# Substitutions in an antibody Fv against a PucR helix-turn-helix protein

The starting design was an Fv modelled against the PucR C-terminal helix-turn-helix domain-containing protein from Chloroflexota.

Target: MSAHGASATATRRKRSNSPAACRPRRRCSSATSAYIRLILNLSDREMLAQFCQTTLGTLLDYDQRQNADLIKTLEAFFNCHGNLSQTAEQLIVHRNTLLYRMNRINEIASIDLDRPETRLALHLALTIRRLLSLS

Starting design: VH: EVQLVESGGGLVQPGGSLRLSCAASGYTLNPLAINWVRQAPGKGLEWMGWINTYSGEPIYADSVKGRFTFSLDTSKSTAYLQMNSLRAEDTAVYYCARKDHIKPLDYWGQGTLVTVSS VL: DIQMTQSPSSLSASVGDRVTITCKASQNIFDFLAWYQQKPGKAPKALIYSASNLSSGVPYRFSGSGSGTDFTLTISSLQPEDFATYYCQQSMSAPKTFGQGTKVEIK

Co-folded model of the target and the binder:
Amino acid sequence: MSAHGASATATRRKRSNSPAACRPRRRCSSATSAYIRLILNLSDREMLAQFCQTTLGTLLDYDQRQNADLIKTLEAFFNCHGNLSQTAEQLIVHRNTLLYRMNRINEIASIDLDRPETRLALHLALTIRRLLSLS
Amino acid sequence: EVQLVESGGGLVQPGGSLRLSCAASGYTLNPLAINWVRQAPGKGLEWMGWINTYSGEPIYADSVKGRFTFSLDTSKSTAYLQMNSLRAEDTAVYYCARKDHIKPLDYWGQGTLVTVSS
Amino acid sequence: DIQMTQSPSSLSASVGDRVTITCKASQNIFDFLAWYQQKPGKAPKALIYSASNLSSGVPYRFSGSGSGTDFTLTISSLQPEDFATYYCQQSMSAPKTFGQGTKVEIK
Repeated sequence: MSAHGASATATRRKRSNSPAACRPRRRCSSATSAYIRLILNLSDREMLAQFCQTTLGTLLDYDQRQNADLIKTLEAFFNCHGNLSQTAEQLIVHRNTLLYRMNRINEIASIDLDRPETRLALHLALTIRRLLSLS
Repeated sequence: EVQLVESGGGLVQPGGSLRLSCAASGYTLNPLAINWVRQAPGKGLEWMGWINTYSGEPIYADSVKGRFTFSLDTSKSTAYLQMNSLRAEDTAVYYCARKDHIKPLDYWGQGTLVTVSS
Repeated sequence: DIQMTQSPSSLSASVGDRVTITCKASQNIFDFLAWYQQKPGKAPKALIYSASNLSSGVPYRFSGSGSGTDFTLTISSLQPEDFATYYCQQSMSAPKTFGQGTKVEIK
């Protein structure tokens, strides 16, 4: 199956004068689901849930206790492929507010989002968490 | 009560190696991160790096990168600092300290002295 | 790397004095700044986090202020137990650098 998740929709029309914006959030594409389903076939659900808790747990706990949106901020960040200006636009916040939140994420989770390995782990954990909640 | 206890300090020759331990009690070792901070005699505090206690991912200051290694043994609630290729300028009191969420380093060990001299 | 510069490097004061210590960051660190107190032969003790929040058990005579690049620790009425060295630390990005310290001595 081809990955058609993009139809949930970066807008198709050209933006001539708009600030750069990410495509709208799309549902999980067929290709993305295939990768995650292959991982589920090789690892049990408990192991995947533990990976999510290990990777995201401190941020989830903080969001719940402080009524914060750090997980949503990370999701937007990855939806926008790490582009801070587009992430700020999608979240409808000033760039400085986004920079503050990104540094708060680093502090709370004791991570460095500039490291590729960290980005991969977080992005995978967010994707797995969403898949596990659907199944 | 949360307590951190460093151990393993002592006298070592230049070029030698030493392993420091940071044992945690009163909780499991997984708050967020264990930071290593050192203080040369009569000098200020120097942040050396941390290890994330959930992922085991370390971050090092440039001054120690390549020579020092952080690690964890979560079954023993202990963090380790392996120091290799020691130099006279590594002489310091070495602290481990815990970070919790947005709070600063709120629990510190008593420190352990490492002296590097011939 | 973010450099943290404290002023003054030392000061002499009497019990009851108001003491102000400043810390400047080489770039914007928002409010990602902590203050520590260290007495001779002891580990540092956290006083302030996020620039202005008192850590648990810290007396109200301690206060922190500032954001961006300029930060201040104030002791409103110095007590005998407050003679110590004070450090700021930025917590925004690695390396999590400390200032060089400010020694507060009895006059």

Numbering is sequential along each chain. Binder residues are marked HC (heavy chain) or LC (light chain), and unmarked residues belong to the target. Every structure and outcome here is a computed view of the interface, not a measurement.

The light chain lay against the target helix bearing Y100, R104 and E107. HC CDR3 reached E107, I108 and R65, while HC CDR2 covered the loop from S110 to R115. Each mutant was made from, and compared with, the best design so far, called the parent sequence.

## Mutant 1

HC L29->F/P31->Y/K99->R replaced two residues without steady contacts and a lysine hydrogen-bonded to the E107 backbone. Within the binder, these changes greatly decreased predicted affinity. No reliable pose emerged. Arginine may have been too bulky beside E107, though its effect was not isolated.

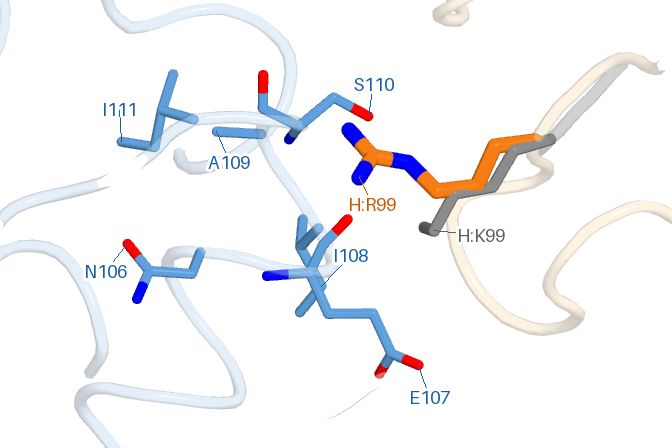
HC K99->R overlaid on the parent pose near E107 and S110, with the old side chain gray, the new one orange and target residues blue. The close-ups each come from a single predicted structure, whose polar contacts are dashed; some don't hold up in repeat predictions, and the text doesn't count them.

## Mutant 2

HC L32->I/W50->A/I102->L came with LC D31->E. HC L32 had touched T58, HC W50 had covered S110 and I111, HC I102 had met R104, E107 and I108, and LC D31 had bonded to Y100 and R104. Once these were in the sequence, predicted affinity was far lower. The Fv could not be placed confidently, perhaps because alanine lacked the tryptophan's broad packing surface.

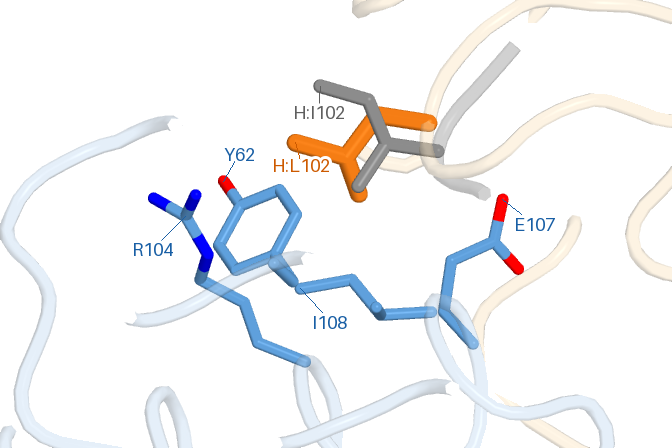
HC I102->L beside Y62, R104, E107 and I108.

## Mutant 3

HC L32->H, at the T58 contact, accompanied LC F30->Y/F32->A. LC F30 had rested on L99 and Y100, and LC F32 on Y100, N103, R104 and E107. What this produced was much weaker predicted binding. The complex was left uncertain, but alanine plausibly opened a gap against the helix.

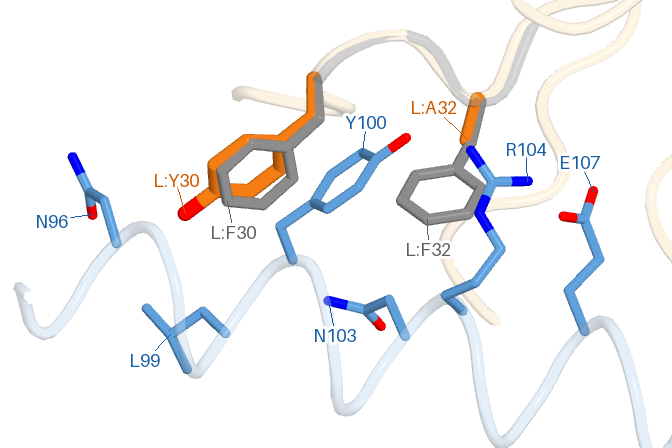
LC F30->Y/F32->A overlaid on the parent pose near L99, Y100, R104 and E107.

## Mutant 4

HC N30->T/H101->G/I102->D replaced an asparagine without steady contacts, a histidine hydrogen-bonded to R65, and the isoleucine against R104, E107 and I108. The changes increased predicted affinity, and this became the parent sequence.

HC D102 formed a salt bridge with R65 and lay against Y62 and I108. HC G101 grazed E107 and I108, HC T30 made no lasting contact, and HC K99 traded its backbone hydrogen bond for a salt bridge with E107. The two new charge pairs probably helped, with glycine perhaps letting the loop adjust.

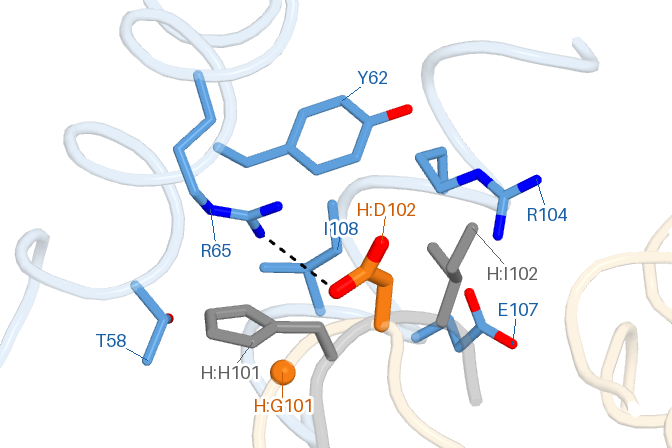
HC H101->G/I102->D near Y62, R65, E107 and I108.

## Mutant 5

HC D102->N altered the partner of R65, while LC F30->R/F32->Y altered two rings touching Y100. With these in place, expected affinity was far lower. No dependable pose was found. Neutralizing the aspartate would remove its salt bridge, although either LC substitution could also have hurt.

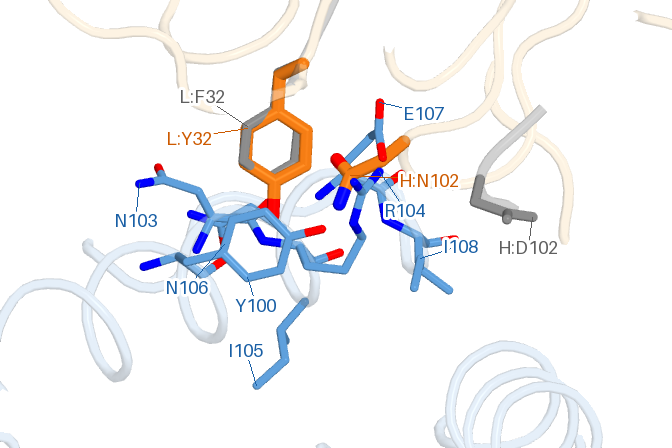
HC D102->N and LC F32->Y overlaid on the parent pose near Y100, R104, E107 and I108.

## Mutant 6

HC D102->F joined LC D31->E/F32->Y/S50->D. HC D102 had paired with R65, and all three LC residues had contacted R104. The result was much weaker modelled binding. New contacts could not be assigned, but losing the R65 pairing and crowding R104 were both plausible causes.

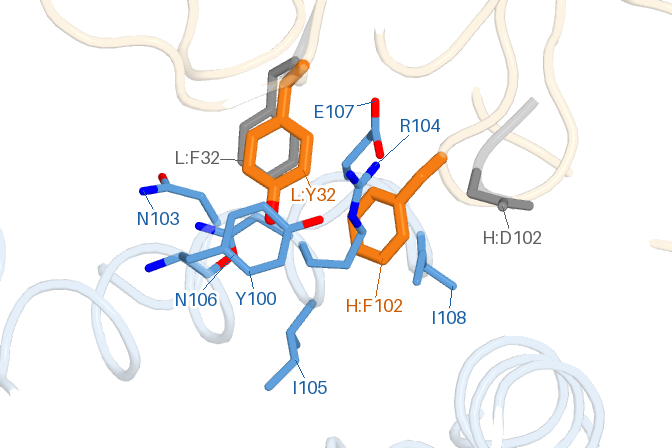
HC D102->F and LC F32->Y overlaid on the parent pose near Y100, R104, E107 and I108.

## Mutant 7

HC L32->Y/G101->H/D102->I came with LC F32->A. HC L32 now lacked steady contacts, HC G101 skimmed E107 and I108, HC D102 paired with R65, and LC F32 lay along the Y100 helix. These changes sharply decreased predicted affinity and left the pose unresolved. The two HC CDR3 reversions probably undid the earlier gain, and alanine would have removed packing as well.

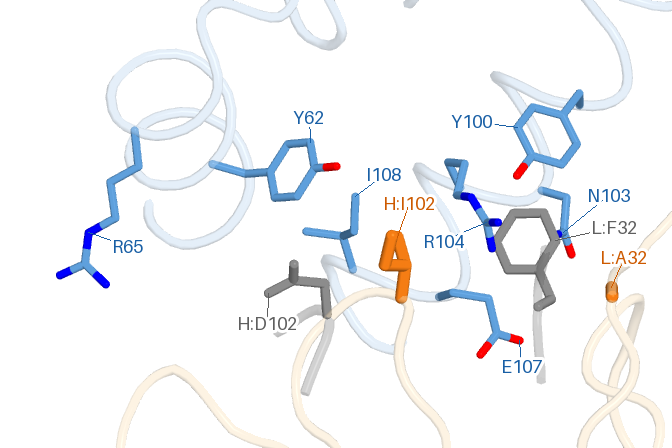
HC D102->I and LC F32->A near Y62, R65, Y100 and E107.

## Mutant 8

HC G101->H and LC F30->Y/F32->A replaced the glycine near E107 and I108 and both rings on Y100. Once they were introduced, computed affinity was much lower, with no convincing pose. Keeping HC D102 was therefore not enough, possibly because the helix packing was lost.

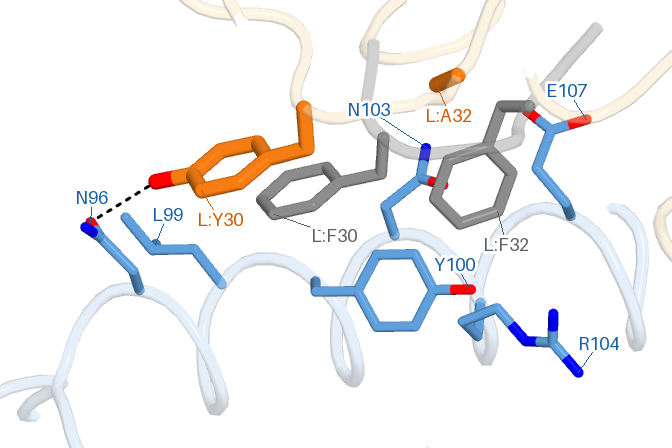
LC F30->Y/F32->A beside L99, Y100, N103, R104 and E107.

## Mutant 9

HC P31->E/Y54->R/D102->Y accompanied LC S91->D. In order, the old residues had brushed T58, touched T54, paired with R65 and hydrogen-bonded to E107. What followed was far weaker predicted binding. The placement was unreliable, but an aspartate beside E107 could have been repelled, and tyrosine could not keep the R65 salt bridge.

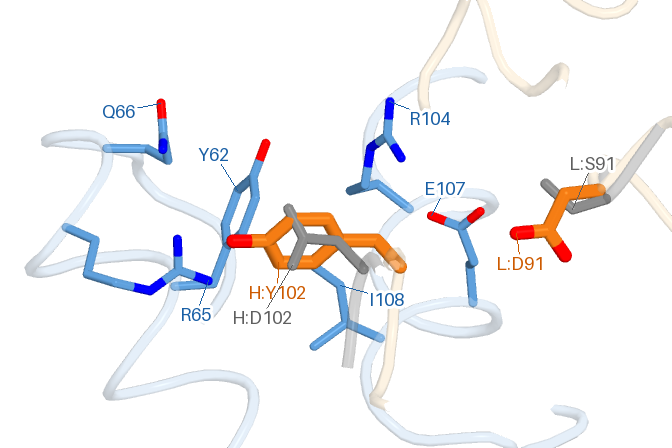
HC D102->Y and LC S91->D overlaid on the parent pose near Y62, R65 and E107.

## Mutant 10

HC A33->S/K99->D/G101->H changed a light contact with S110, the salt bridge to E107, and the glycine beside E107 and I108. The substitutions greatly decreased expected affinity. No trustworthy complex was obtained. Charge reversal at HC 99 was a likely contributor, since it would set one carboxylate against another.

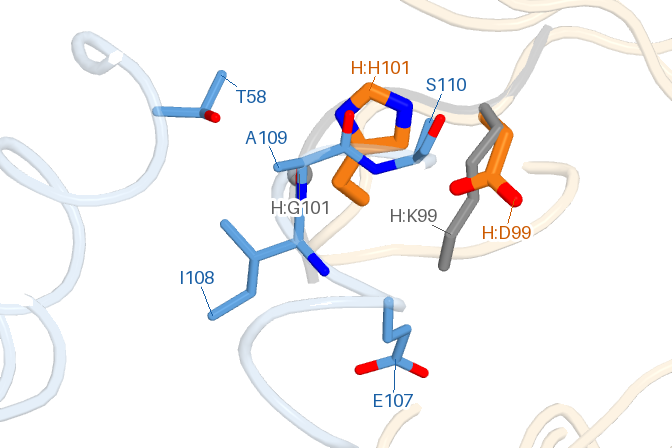
HC K99->D/G101->H overlaid on the parent pose near T58, E107 and I108.

## Mutant 11

HC I59->T/D102->R joined LC D31->S/F32->R. HC I59 had grazed D112 and R115, the HC and LC aspartates had paired with R65 and R104 respectively, and LC F32 had covered the Y100 helix. With these in the sequence, predicted affinity was far lower and the pose indeterminate. Removing two acids and adding two arginines probably suited this arginine-bearing surface poorly.

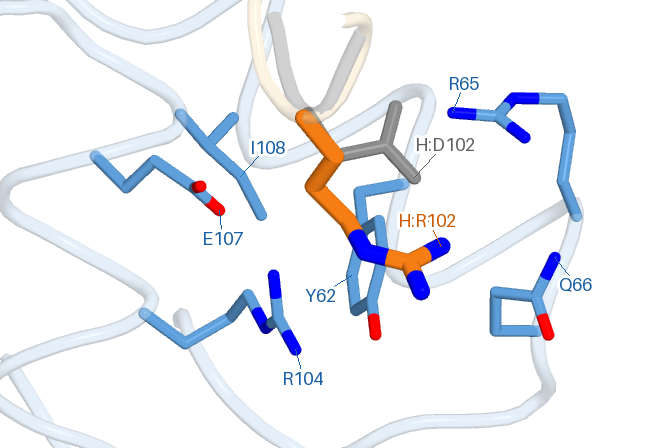
HC D102->R overlaid on the parent pose near Y62, R65 and R104.

## Mutant 12

HC P58->I/K103->R came with LC F32->M/A94->K. Only LC F32 had made steady contacts, with Y100, N103, R104 and E107. The combination produced tighter predicted binding and became the parent sequence.

LC M32 kept those partners, suggesting that a flexible hydrophobic chain could stand in for the ring. LC K94 formed a salt bridge with D112, and the HC I58 backbone hydrogen-bonded to R115. HC E57 gained packing against I111 and a hydrogen bond to the D112 backbone, and LC M92 reached L99. Together these may have outweighed any repulsion between HC R103 and nearby R65.

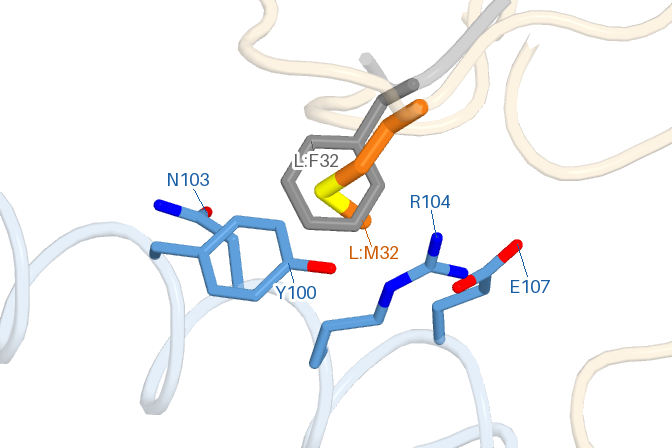
LC F32->M against Y100, N103, R104 and E107.

## Mutant 13

Of the residues replaced in HC L29->F/Y54->G/S55->L, only the tyrosine had a steady contact, with T54. The changes increased modelled affinity and were carried forward as the parent sequence.

HC L55 settled against T55 and A121, HC G54 only brushed T54, and HC F29 made no lasting contact. HC E57 gained packing against D112, while LC M92 lost L99. Leucine's nonpolar contacts probably helped, perhaps with room made by the adjacent glycine.

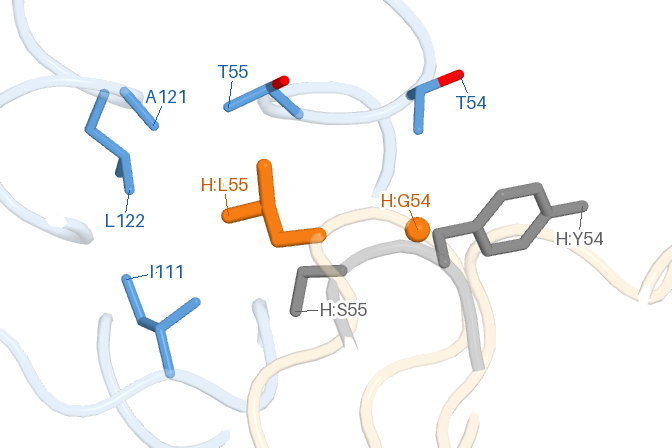
HC Y54->G/S55->L near T54, T55, I111, A121 and L122.

## Mutant 14

This mutant carried HC T30->L/E57->Y/G101->L/D102->I. HC T30 and HC G101 had made only glancing contacts, HC E57 had bonded to R115, T118 and the D112 backbone, and HC D102 had paired with R65. Once these were present, predicted affinity was much lower.

HC Y57 touched only E117, HC L101 met T58, D61, Y62 and R65, and HC I102 met Y62 and Q66. HC L30 had no steady partner, HC L55 lost A121, and HC K99 lost its bridge to E107. The new packing apparently could not replace three salt bridges.

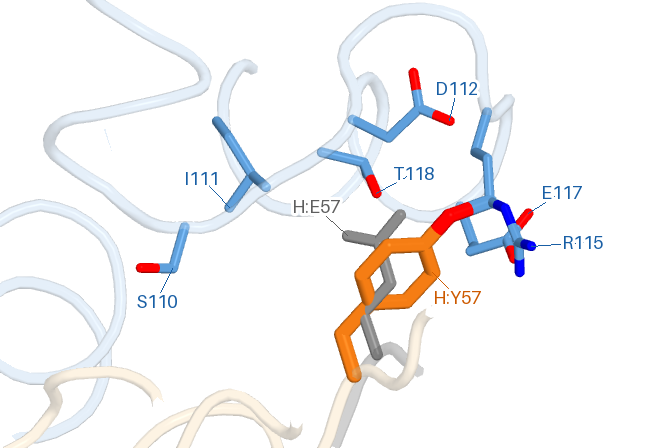
HC E57->Y near D112, R115, E117 and T118.

## Mutant 15

HC P31->Y/G54->R changed two residues touching T54, and LC K96->N changed one without steady contacts. What they produced was much weaker computed binding.

HC Y31 lay against G57 and T58 and hydrogen-bonded to the G57 backbone, and HC R54 bonded to the T54 backbone. However, HC L55 lost T55, LC F30 lost L99, and LC K94 lost its bridge to D112. The larger side chains may have shifted the whole Fv.

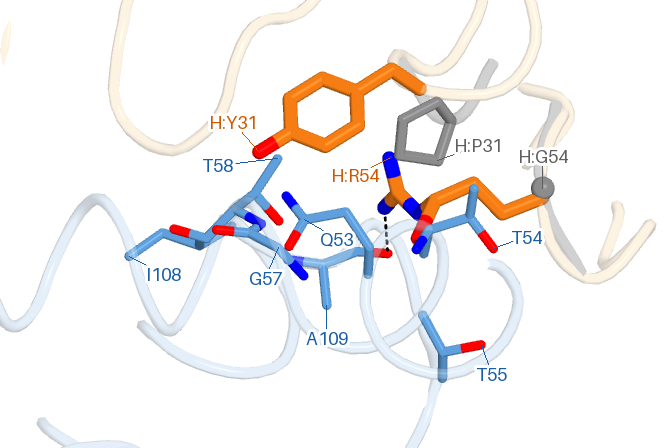
HC P31->Y/G54->R near T54, T55, G57 and T58.

## Mutant 16

HC P31->S/P104->G accompanied LC S52->T/K94->I. HC P31 had rested on T54 and LC K94 had paired with D112, while the other two lacked steady contacts. The changes left predicted affinity about the same, so the parent sequence was kept.

HC S31 skimmed T54 and T58, and the other new residues made no lasting contact. HC R103 gained a salt bridge with D61 and packing against R65, and HC K99 bonded to the E107 backbone, possibly offsetting the lost D112 pairing.

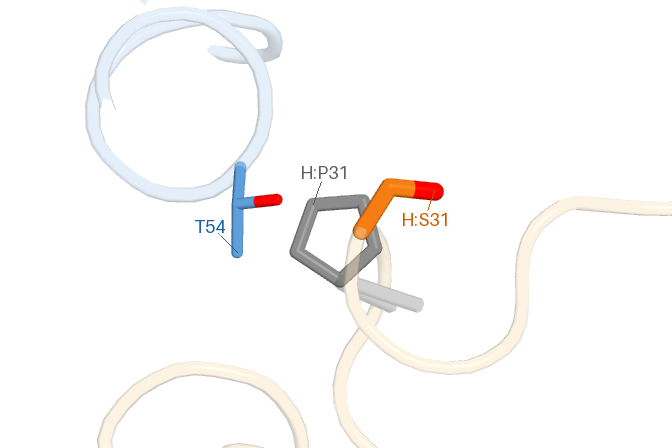
HC P31->S beside T54.

## The final design and what the predictions favor

Mutant 13 was the best overall, with a confidently modelled interface and far better predicted binding than the start. It carried HC L29->F/N30->T/Y54->G/S55->L/P58->I/H101->G/I102->D/K103->R and LC F32->M/A94->K.

Final design: VH: EVQLVESGGGLVQPGGSLRLSCAASGYTFTPLAINWVRQAPGKGLEWMGWINTGLGEIIYADSVKGRFTFSLDTSKSTAYLQMNSLRAEDTAVYYCARKDGDRPLDYWGQGTLVTVSS VL: DIQMTQSPSSLSASVGDRVTITCKASQNIFDMLAWYQQKPGKAPKALIYSASNLSSGVPYRFSGSGSGTDFTLTISSLQPEDFATYYCQQSMSKPKTFGQGTKVEIK

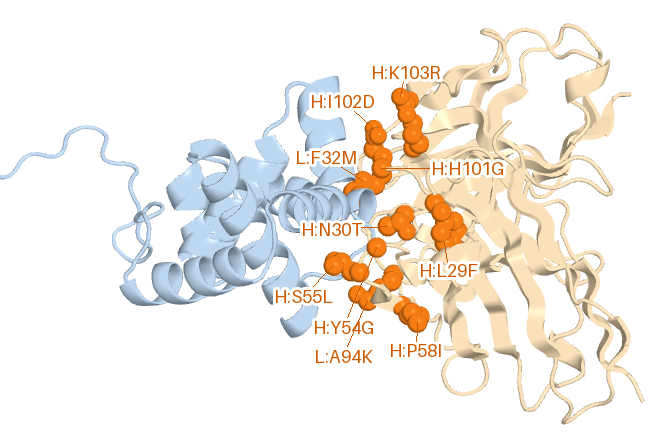
The final complex, with the target pale blue, the binder pale orange and side chains that differ from the start as orange spheres.

Because substitutions always came in groups, preferences at single positions are inferences. The predictions favor matched charges: aspartate at HC 102 for R65, glutamate at HC 57 for R115, aspartate at LC 31 for R104, and lysine at HC 99 for E107. Serines at LC 50 and LC 91 add hydrogen bonds to R104 and E107, whereas the pairing of LC K94 with D112 appeared dispensable.

Around these, they favor hydrophobic packing from HC W50 on S110 and I111, HC L55 on T55 and A121, and LC F30 and LC M32 along the Y100 helix, with glycine at HC 54 and HC 101. They disfavor combinations that shrink HC 50 or LC 32 to alanine, put acids beside E107, remove the acids facing the target's arginines, or add bulk at HC 31 and HC 54 together.